# Helix against strand: a minibinder for a Campylobacter DUF493 protein

A phenylalanine near the C-terminus of the target, a DUF493 domain protein from Campylobacter, presents its ring to the binder's second helix. Around it lies a strand surface where hydrophobic side chains mix with lysines.

Target sequence: MTEICDFNNKKPEIIYPIFWEYKVIFDSLSDEKSIIKECVGDREYKLQSSHTSKNAKFKSFNLSVLVNNNTERLELFTLLKKHSKFVL

Starting minibinder, 68 residues: SLKEMEALNEFFINALRDVIHDQKAEGISKKEIERRVHTYVNMLAEAFPKEPVDWKYVLREALRILNQ

A model of the two together, with the target as the first chain:
Amino acid sequence: MTEICDFNNKKPEIIYPIFWEYKVIFDSLSDEKSIIKECVGDREYKLQSSHTSKNAKFKSFNLSVLVNNNTERLELFTLLKKHSKFVL
Amino acid sequence: SLKEMEALNEFFINALRDVIHDQKAEGISKKEIERRVHTYVNMLAEAFPKEPVDWKYVLREALRILNQ
Repeated sequence: MTEICDFNNKKPEIIYPIFWEYKVIFDSLSDEKSIIKECVGDREYKLQSSHTSKNAKFKSFNLSVLVNNNTERLELFTLLKKHSKFVL
Repeated sequence: SLKEMEALNEFFINALRDVIHDQKAEGISKKEIERRVHTYVNMLAEAFPKEPVDWKYVLREALRILNQ
């Protein structure tokens, strides 16, 4: 079954460490700053509201987090997904 | 209401626009981004099942943005 993994001769590589961008959607009344602070832990991050993504029900944030490897990036994605309405 | 639907359509289109632009900048192929956009819209529709969103319109606009 290793041949299936080799079908793609070109794979994008992520060079770590890198600031990775998450688009996170919360209910409008959520305390996004507290939730994100708990998810990111000690990692360096920047949180910006999206000027184009507010309405009465939902809000969207661009979250930039310094991650060191694939495992950290994917674990953070999973954690954000559990504590938000949606992550893209 | 029509106003609520229009606002929600725009909200999700804008979120998808940002993701599309980021993935293009990362060098992900247009074909792969298109596949992902279909997946994103399906997952969004499942996550927001009671919201008055025209998901066909949202998908169409996201694909238009991809092809600009």

That ring is target Phe86, met by binder Met43, Leu44, Ala47 and Phe48. From helix 1, binder Phe11 lies against target Ile25 and Phe58, and binder Asp18 pairs with target Lys23. All structures here are modelled, and every verdict on binding is a prediction drawn from them, not a measurement. Each mutant is built on, and compared with, the best design so far, called the template.

## A47Y/F48Y/E51V

In helix 2, binder Ala47 rests on target Phe86, and Phe48 on target Phe58, Lys85 and Phe86. Glu51, in the following loop, touches target Phe58 and forms a salt bridge with target Lys57. In the modelling, A47Y/F48Y/E51V appears to compromise binding severely. No reliable pose emerges. Crowding around target Phe86 and loss of the salt bridge are both plausible causes.

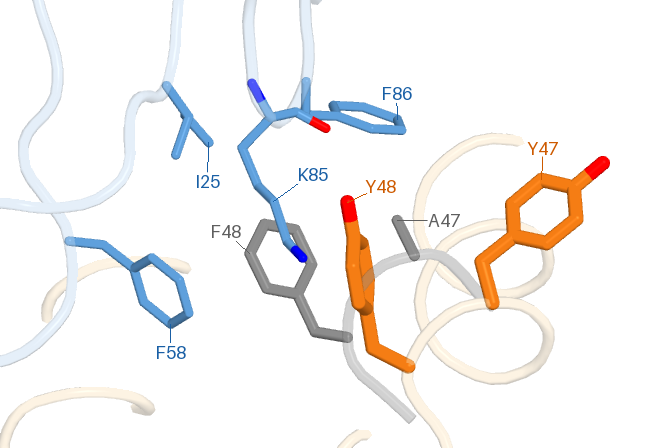
F48Y and A47Y, laid onto the template's pose, with old side chains gray, new ones orange, and target Ile25, Phe58, Lys85 and Phe86 blue. Throughout, dashed lines are the polar contacts of just the one model drawn; the discussion ignores those that don't recur across predictions.

## F12Y/L44W/E51L

Binder Phe12 in helix 1 grazes target Ile25, Leu44 leans on target Phe86, and Glu51 meets target Lys57 and Phe58. Compared with the template, F12Y/L44W/E51L is predicted to reduce affinity sharply. The mutant cannot be placed with confidence. Tryptophan may be too bulky for the leucine's space, but the swaps cannot be judged separately.

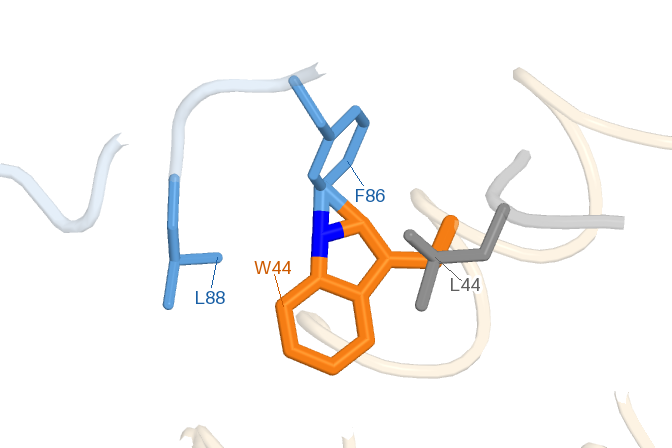
L44W beside target Phe86 and Leu88.

## P49A

Binder Pro49 sits in the loop after helix 2 and has no lasting contact with the target. Introduce P49A and what you get is a predicted improvement in binding, so this mutant becomes the template. Alanine also stays clear of the target, leaving the gain unexplained by contacts. Removing proline's backbone constraint may let the end of the helix settle differently.

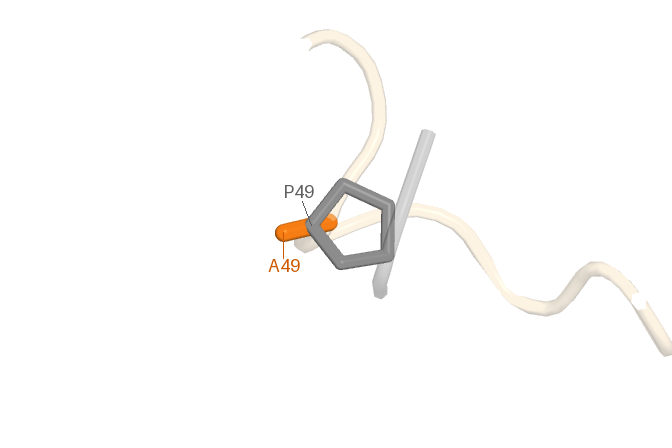
P49A, with no target residue near enough to draw.

## E4Q/D18M/L44F

Binder Glu4 and Asp18 in helix 1 form salt bridges with target Lys57 and Lys23 respectively, while Leu44 touches target Phe86. Following E4Q/D18M/L44F, predicted binding is greatly reduced. The model finds no dependable arrangement for the complex. Neutralizing both acids on a lysine-rich surface could be responsible, as could fitting a rigid ring into the leucine's place.

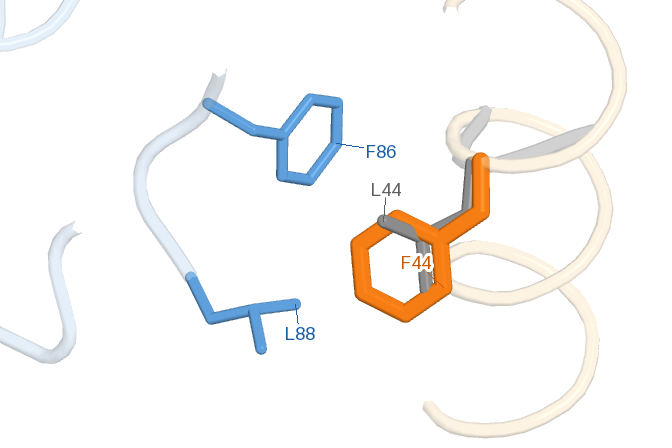
L44F, laid onto the template's pose, with target Phe86 and Leu88.

## A7E/N14T/F48Y

In helix 1, binder Ala7 brushes target Lys54 and Asn14 has no regular partner. Binder Phe48 lies among target Phe58, Lys85 and Phe86. The binder is altered by A7E/N14T/F48Y, and its modelled grip is thereby loosened considerably.

The pose shifts: Glu7 skims target Lys57, Thr14 meets target Thr52, and Tyr48 keeps target Phe86 while hydrogen bonding to the backbone of target Val87. Binder Asp18 moves its packing from target Lys23 to His51, and binder Ala47 leaves target Phe86. The new hydroxyl may pull the binder out of register, though this mutant alone cannot establish that.

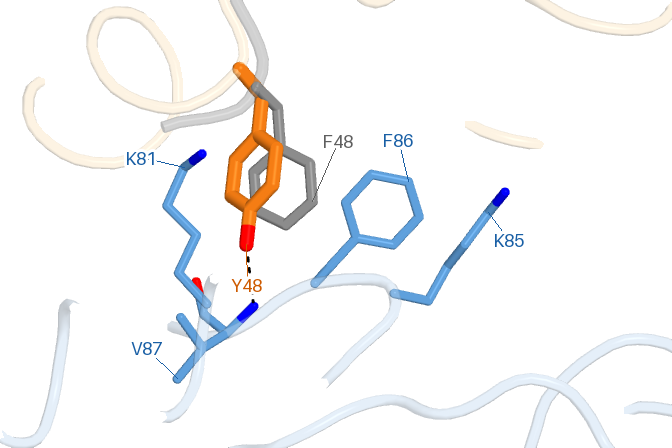
F48Y with target Lys81, Lys85, Phe86 and Val87, the template overlaid on the mutant.

## N14L/M43L/A47T

Binder Asn14 has no consistent contact, while Met43 and Ala47 both border target Phe86. Introduced into the binder, N14L/M43L/A47T gives a predicted affinity that is roughly conserved, and the template stays. Leu14 reaches target His51, Leu43 adds target Ile4, Thr47 adds target Lys85, and binder Thr39 picks up target Glu3. Touching more of the target evidently need not make a better design.

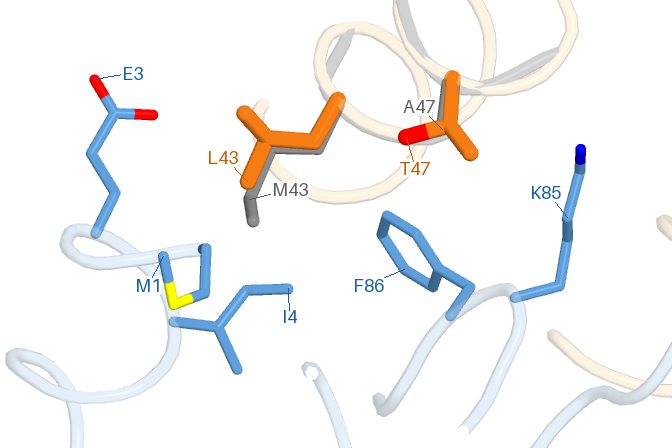
M43L and A47T with target Met1, Glu3, Ile4, Lys85 and Phe86, the template overlaid on the mutant.

## E4D/E26A/M43Q

Binder Glu4 pairs with target Lys57, Glu26 at the far end of helix 1 just reaches target Trp20, and Met43 rests on target Phe86. By the calculation, E4D/E26A/M43Q appears to boost binding, and these swaps join P49A in the template.

Asp4 gives up the salt bridge for a light touch on target Asn55, Ala26 makes no stable contact, and Gln43 stays on target Phe86. Elsewhere, binder Ala7 packs against target Lys54, Glu10 forms a salt bridge with that lysine, and Phe11 adds target Thr52. Helix 1 may now sit better against this target loop, but no single swap can take the credit.

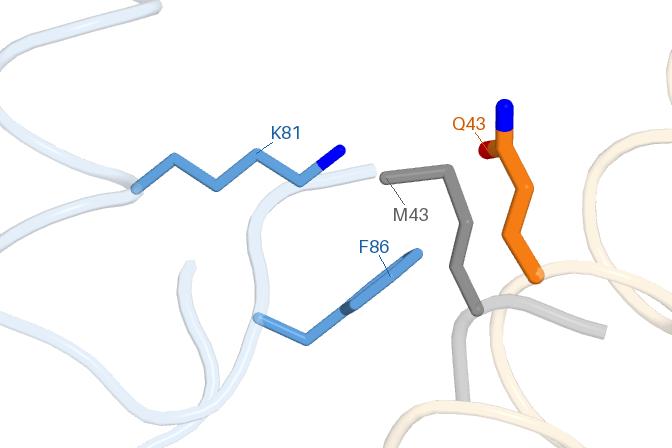
M43Q near target Lys81 and Phe86.

## L44Y

Binder Leu44 lies against target Phe86. Compared with the template, L44Y is predicted to reduce affinity. Tyr44 keeps that contact, binder Phe48 gains target Ile25, and binder Asp22 pairs with target Lys23 while nearing the like-charged target Glu21. However, binder Ala7, Leu8 and Glu10 lose contacts with target Lys54 and Asn55. The larger ring may tilt the binder away from that loop.

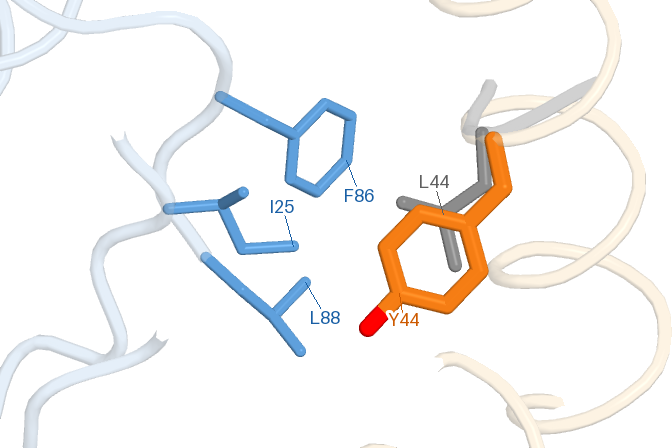
L44Y among target Ile25, Phe86 and Leu88.

## F48Y

This swap adds only a hydroxyl to binder Phe48, which nestles against target Phe58, Lys85 and Phe86. Introduce F48Y and the prediction is a steep decline in binding. The binder adopts another pose, with Tyr48 against target Lys81 and Phe86 and again hydrogen bonded to the backbone of target Val87.

The original niche probably has neither room nor a polar partner for the hydroxyl. This swap could therefore account for much of the loss in the earlier mutants that carry it.

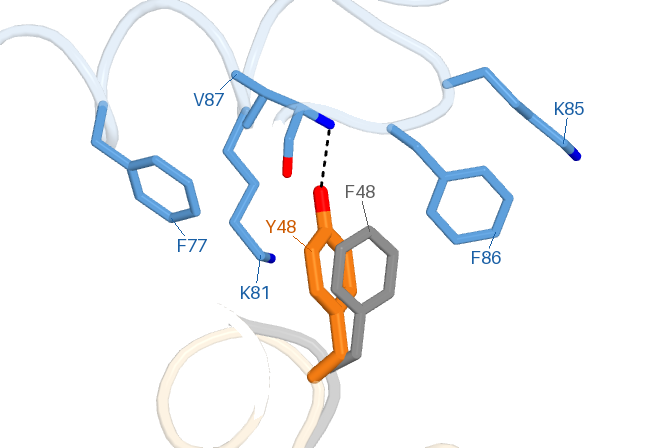
F48Y with target Phe77, Lys81, Lys85, Phe86 and Val87, the template overlaid on the mutant.

## D4E/F11Y/A47L

Binder Asp4 lightly touches target Asn55, and Ala47 sits on target Phe86. Binder Phe11 is surrounded by target Ile25, His51, Thr52, Ser53, Phe58, Lys59 and Ser60. Following D4E/F11Y/A47L, computed binding is much weaker. There is no trustworthy pose to inspect. A hydroxyl on so enclosed a ring is a reasonable suspect, but so is the extra bulk at position 47.

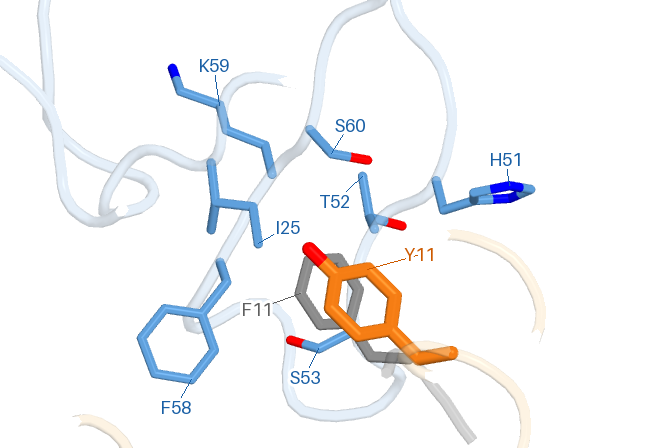
F11Y with target Ile25, His51, Thr52, Ser53, Phe58, Lys59 and Ser60.

## A47T

Binder Ala47 offers its methyl group to target Phe86. With the binder altered by A47T, its predicted grip is kept about as it was, and the swap is not retained. Threonine touches the same ring, suggesting that a small branched residue fits here but has little to add.

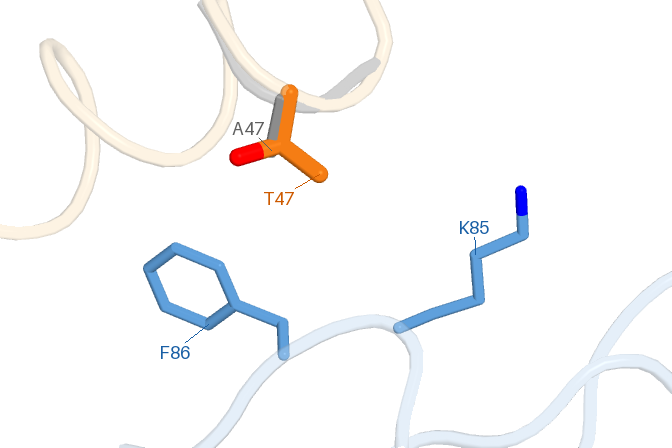
A47T beside target Lys85 and Phe86.

## Y40I

Binder Tyr40 in helix 2 covers target Leu88. Placed in the binder, Y40I gives a computed affinity that is largely conserved, and the template keeps tyrosine. Ile40 only grazes target Phe86 and Leu88, but binder Leu44 now packs against the latter. The salt bridge to target Lys23 passes from binder Asp18 to Asp22. Neighbouring side chains seem able to compensate for the missing ring.

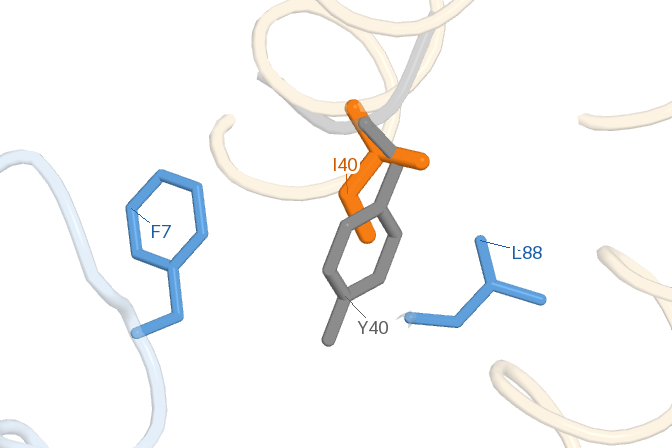
Y40I with target Phe7 and Leu88.

## L44A

This swap trims binder Leu44, a partner of target Phe86, to a methyl group. In the model, L44A appears to compromise binding badly. The binder sits differently, and Ala44 makes only glancing contact with target Leu88. Since tyrosine also does worse than leucine, the position seems to need a matched shape: alanine probably leaves a gap, while a large ring fits awkwardly.

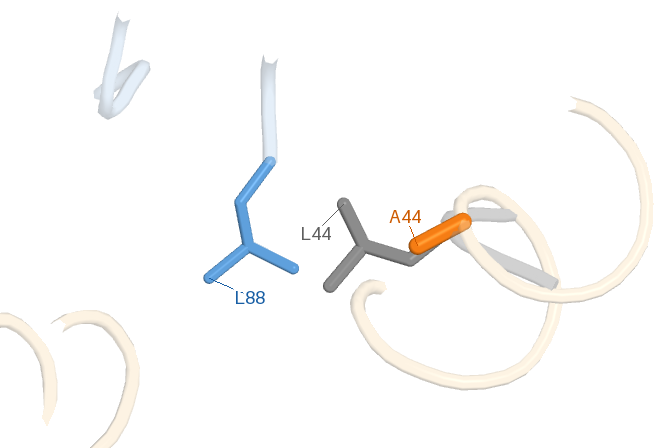
L44A with target Leu88, the template overlaid on the mutant.

## A15I

Binder Ala15, one helical turn from Phe11, scarcely reaches target Lys23, His51 and Leu88. Relative to the template, A15I is predicted to enhance affinity, and it is carried forward.

Ile15 packs against target Ile25, Ser60 and Leu88, and binder Phe48 also gains target Ile25. Binder Asp18 loses target Lys23 and its hydrogen bond to target Ser50, while Asp22 takes over the salt bridge, close to target Glu21. The likely benefit is that isoleucine fills a mostly hydrophobic space that alanine leaves open.

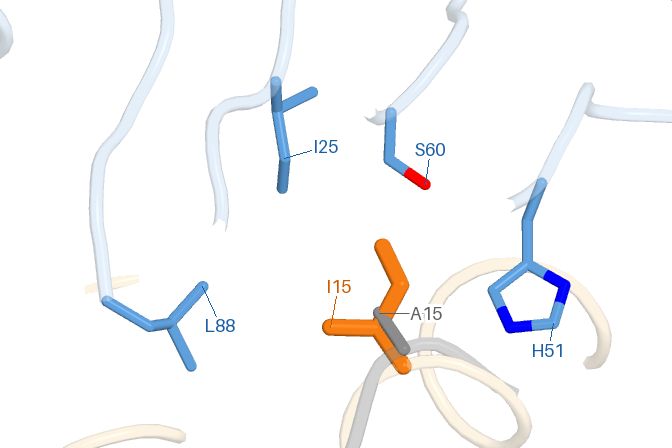
A15I among target Ile25, His51, Ser60 and Leu88.

## D18N

In the new template, binder Asp18 hydrogen bonds to target His51. Make the D18N swap and what you get is a decline in expected binding. Asn18 bonds to both target Ser50 and His51, binder Asp4 loses its hydrogen bond to target Asn55, and binder Asp22 moves away from target Glu21. These contacts do not clearly explain the loss. A negative charge near target Lys23 may help even without a direct salt bridge.

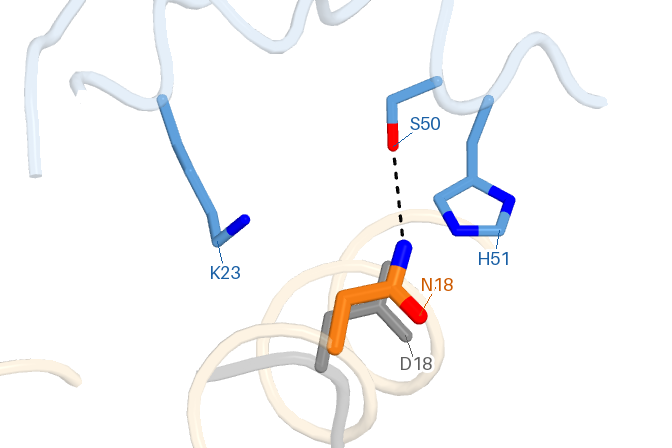
D18N with target Lys23, Ser50 and His51.

## D22E

Binder Asp22 in helix 1 pairs with target Lys23 but lies near the acidic target Glu21. Following D22E, predicted binding is essentially unaltered, and the template stands. The longer Glu22 keeps the salt bridge and avoids the like charge, while binder Ile15 loses target Leu88. The effects may cancel.

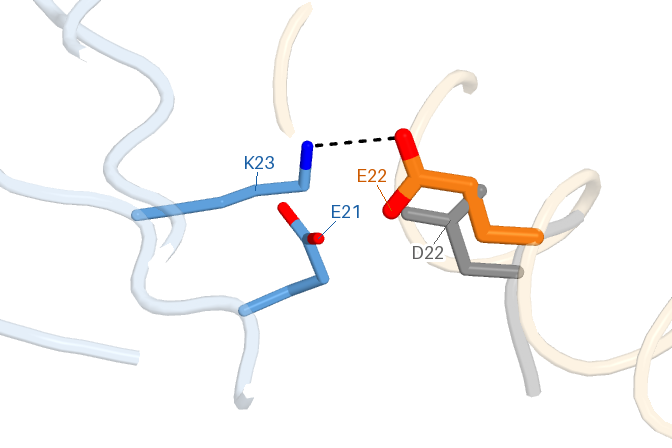
D22E beside target Glu21 and Lys23.

## R36F

Binder Arg36 in helix 2 lies against target Phe7 and hydrogen bonds to its backbone. The binder is altered by R36F, and its modelled grip stays much the same, so the swap is not adopted. Phe36 makes no persistent contact, which suggests that the arginine's hold on this target loop contributes little.

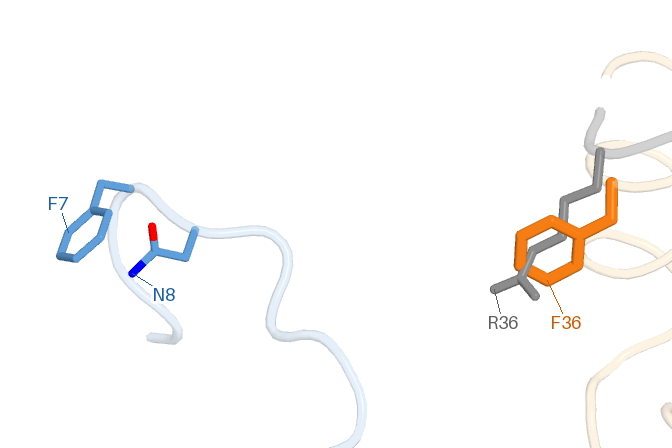
R36F near target Phe7 and Asn8.

## R36F/A47L/E51D

Binder Arg36 contacts target Phe7, Ala47 touches target Phe86, and Glu51 lies along target Lys57 and Phe58, pairing with the lysine. Introduced together, R36F/A47L/E51D gives a predicted affinity that is compromised.

Phe36 now meets target Asp6, Phe7 and Lys10, and Leu47 adds target Lys85. Asp51 keeps the salt bridge and target Phe58 but no longer packs along the lysine. Binder Val19 gains target Leu88, whereas Phe48 loses target Ile25 and Asp4 its bond to target Asn55. Because R36F alone is neutral, suspicion falls on the bulkier Leu47, the shorter Asp51 or the combination.

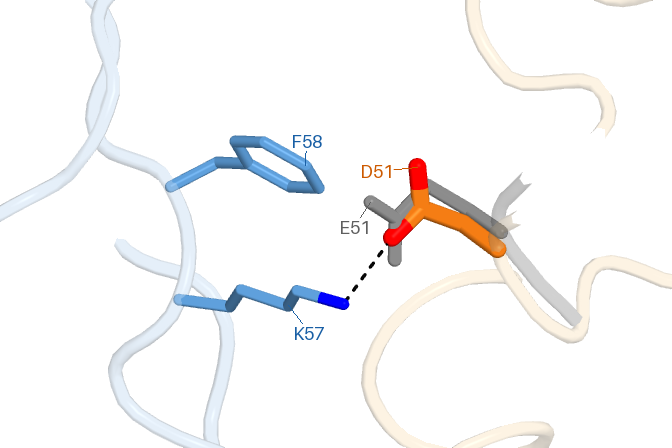
E51D with target Lys57 and Phe58.

## R36Y

Tyrosine replaces binder Arg36, which touches target Phe7 and bonds to its backbone. According to the prediction, R36Y appears to be neutral for binding, and the template is unchanged. Like phenylalanine alone at this position, Tyr36 finds no regular partner, again implying that the position is peripheral.

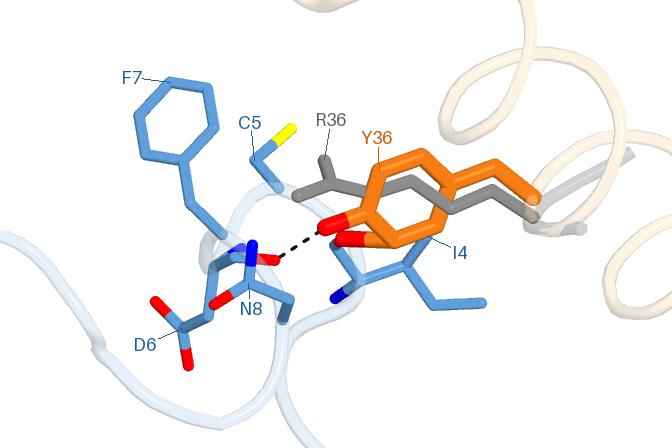
R36Y with target Ile4, Cys5, Asp6, Phe7 and Asn8.

## E4D/A15I/E26A/M43Q/P49A

The best design combines these swaps. It has a confidently modelled interface and is predicted to bind far better than the starting minibinder.

Final sequence: SLKDMEALNEFFINILRDVIHDQKAAGISKKEIERRVHTYVNQLAEAFAKEPVDWKYVLREALRILNQ

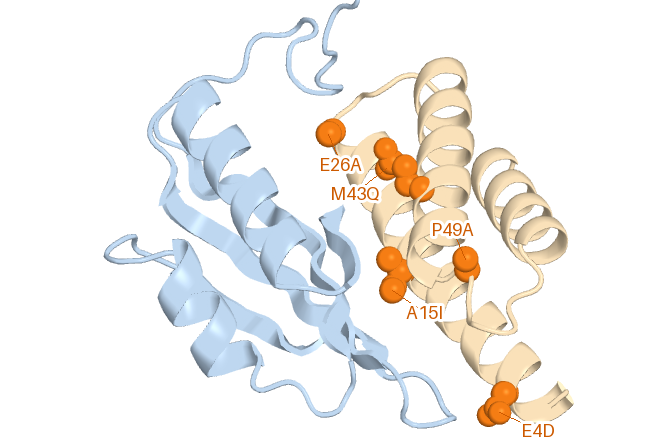
The whole final complex, with the target pale blue, the binder pale orange and side chains that differ from the start as orange spheres.

The predictions favor a closely fitted hydrophobic centre over target Ile25, Phe58, Phe86 and Leu88. On the binder, that means isoleucine at 15, leucine at 44 and phenylalanine at 48, each supported by a single swap. Binder Phe11 also looks central from its contacts, although it is never changed alone.

Around this centre, the models favor binder acids facing target lysines: Glu10 with Lys54, Asp22 or Glu22 with Lys23, and Glu51 with Lys57. They also prefer aspartate to asparagine at binder position 18, alanine to proline at 49, and E4D/E26A/M43Q as a group. Binder positions 36 and 40 tolerate the single swaps tried, and 47 accepts alanine or threonine.

The predictions argue against a hydroxyl on binder Phe48, a tiny or aromatic side chain at 44, and loss of the charge at 18. Bulky residues at 47 and tyrosine at 11 also deserve caution, though they appear only alongside other swaps.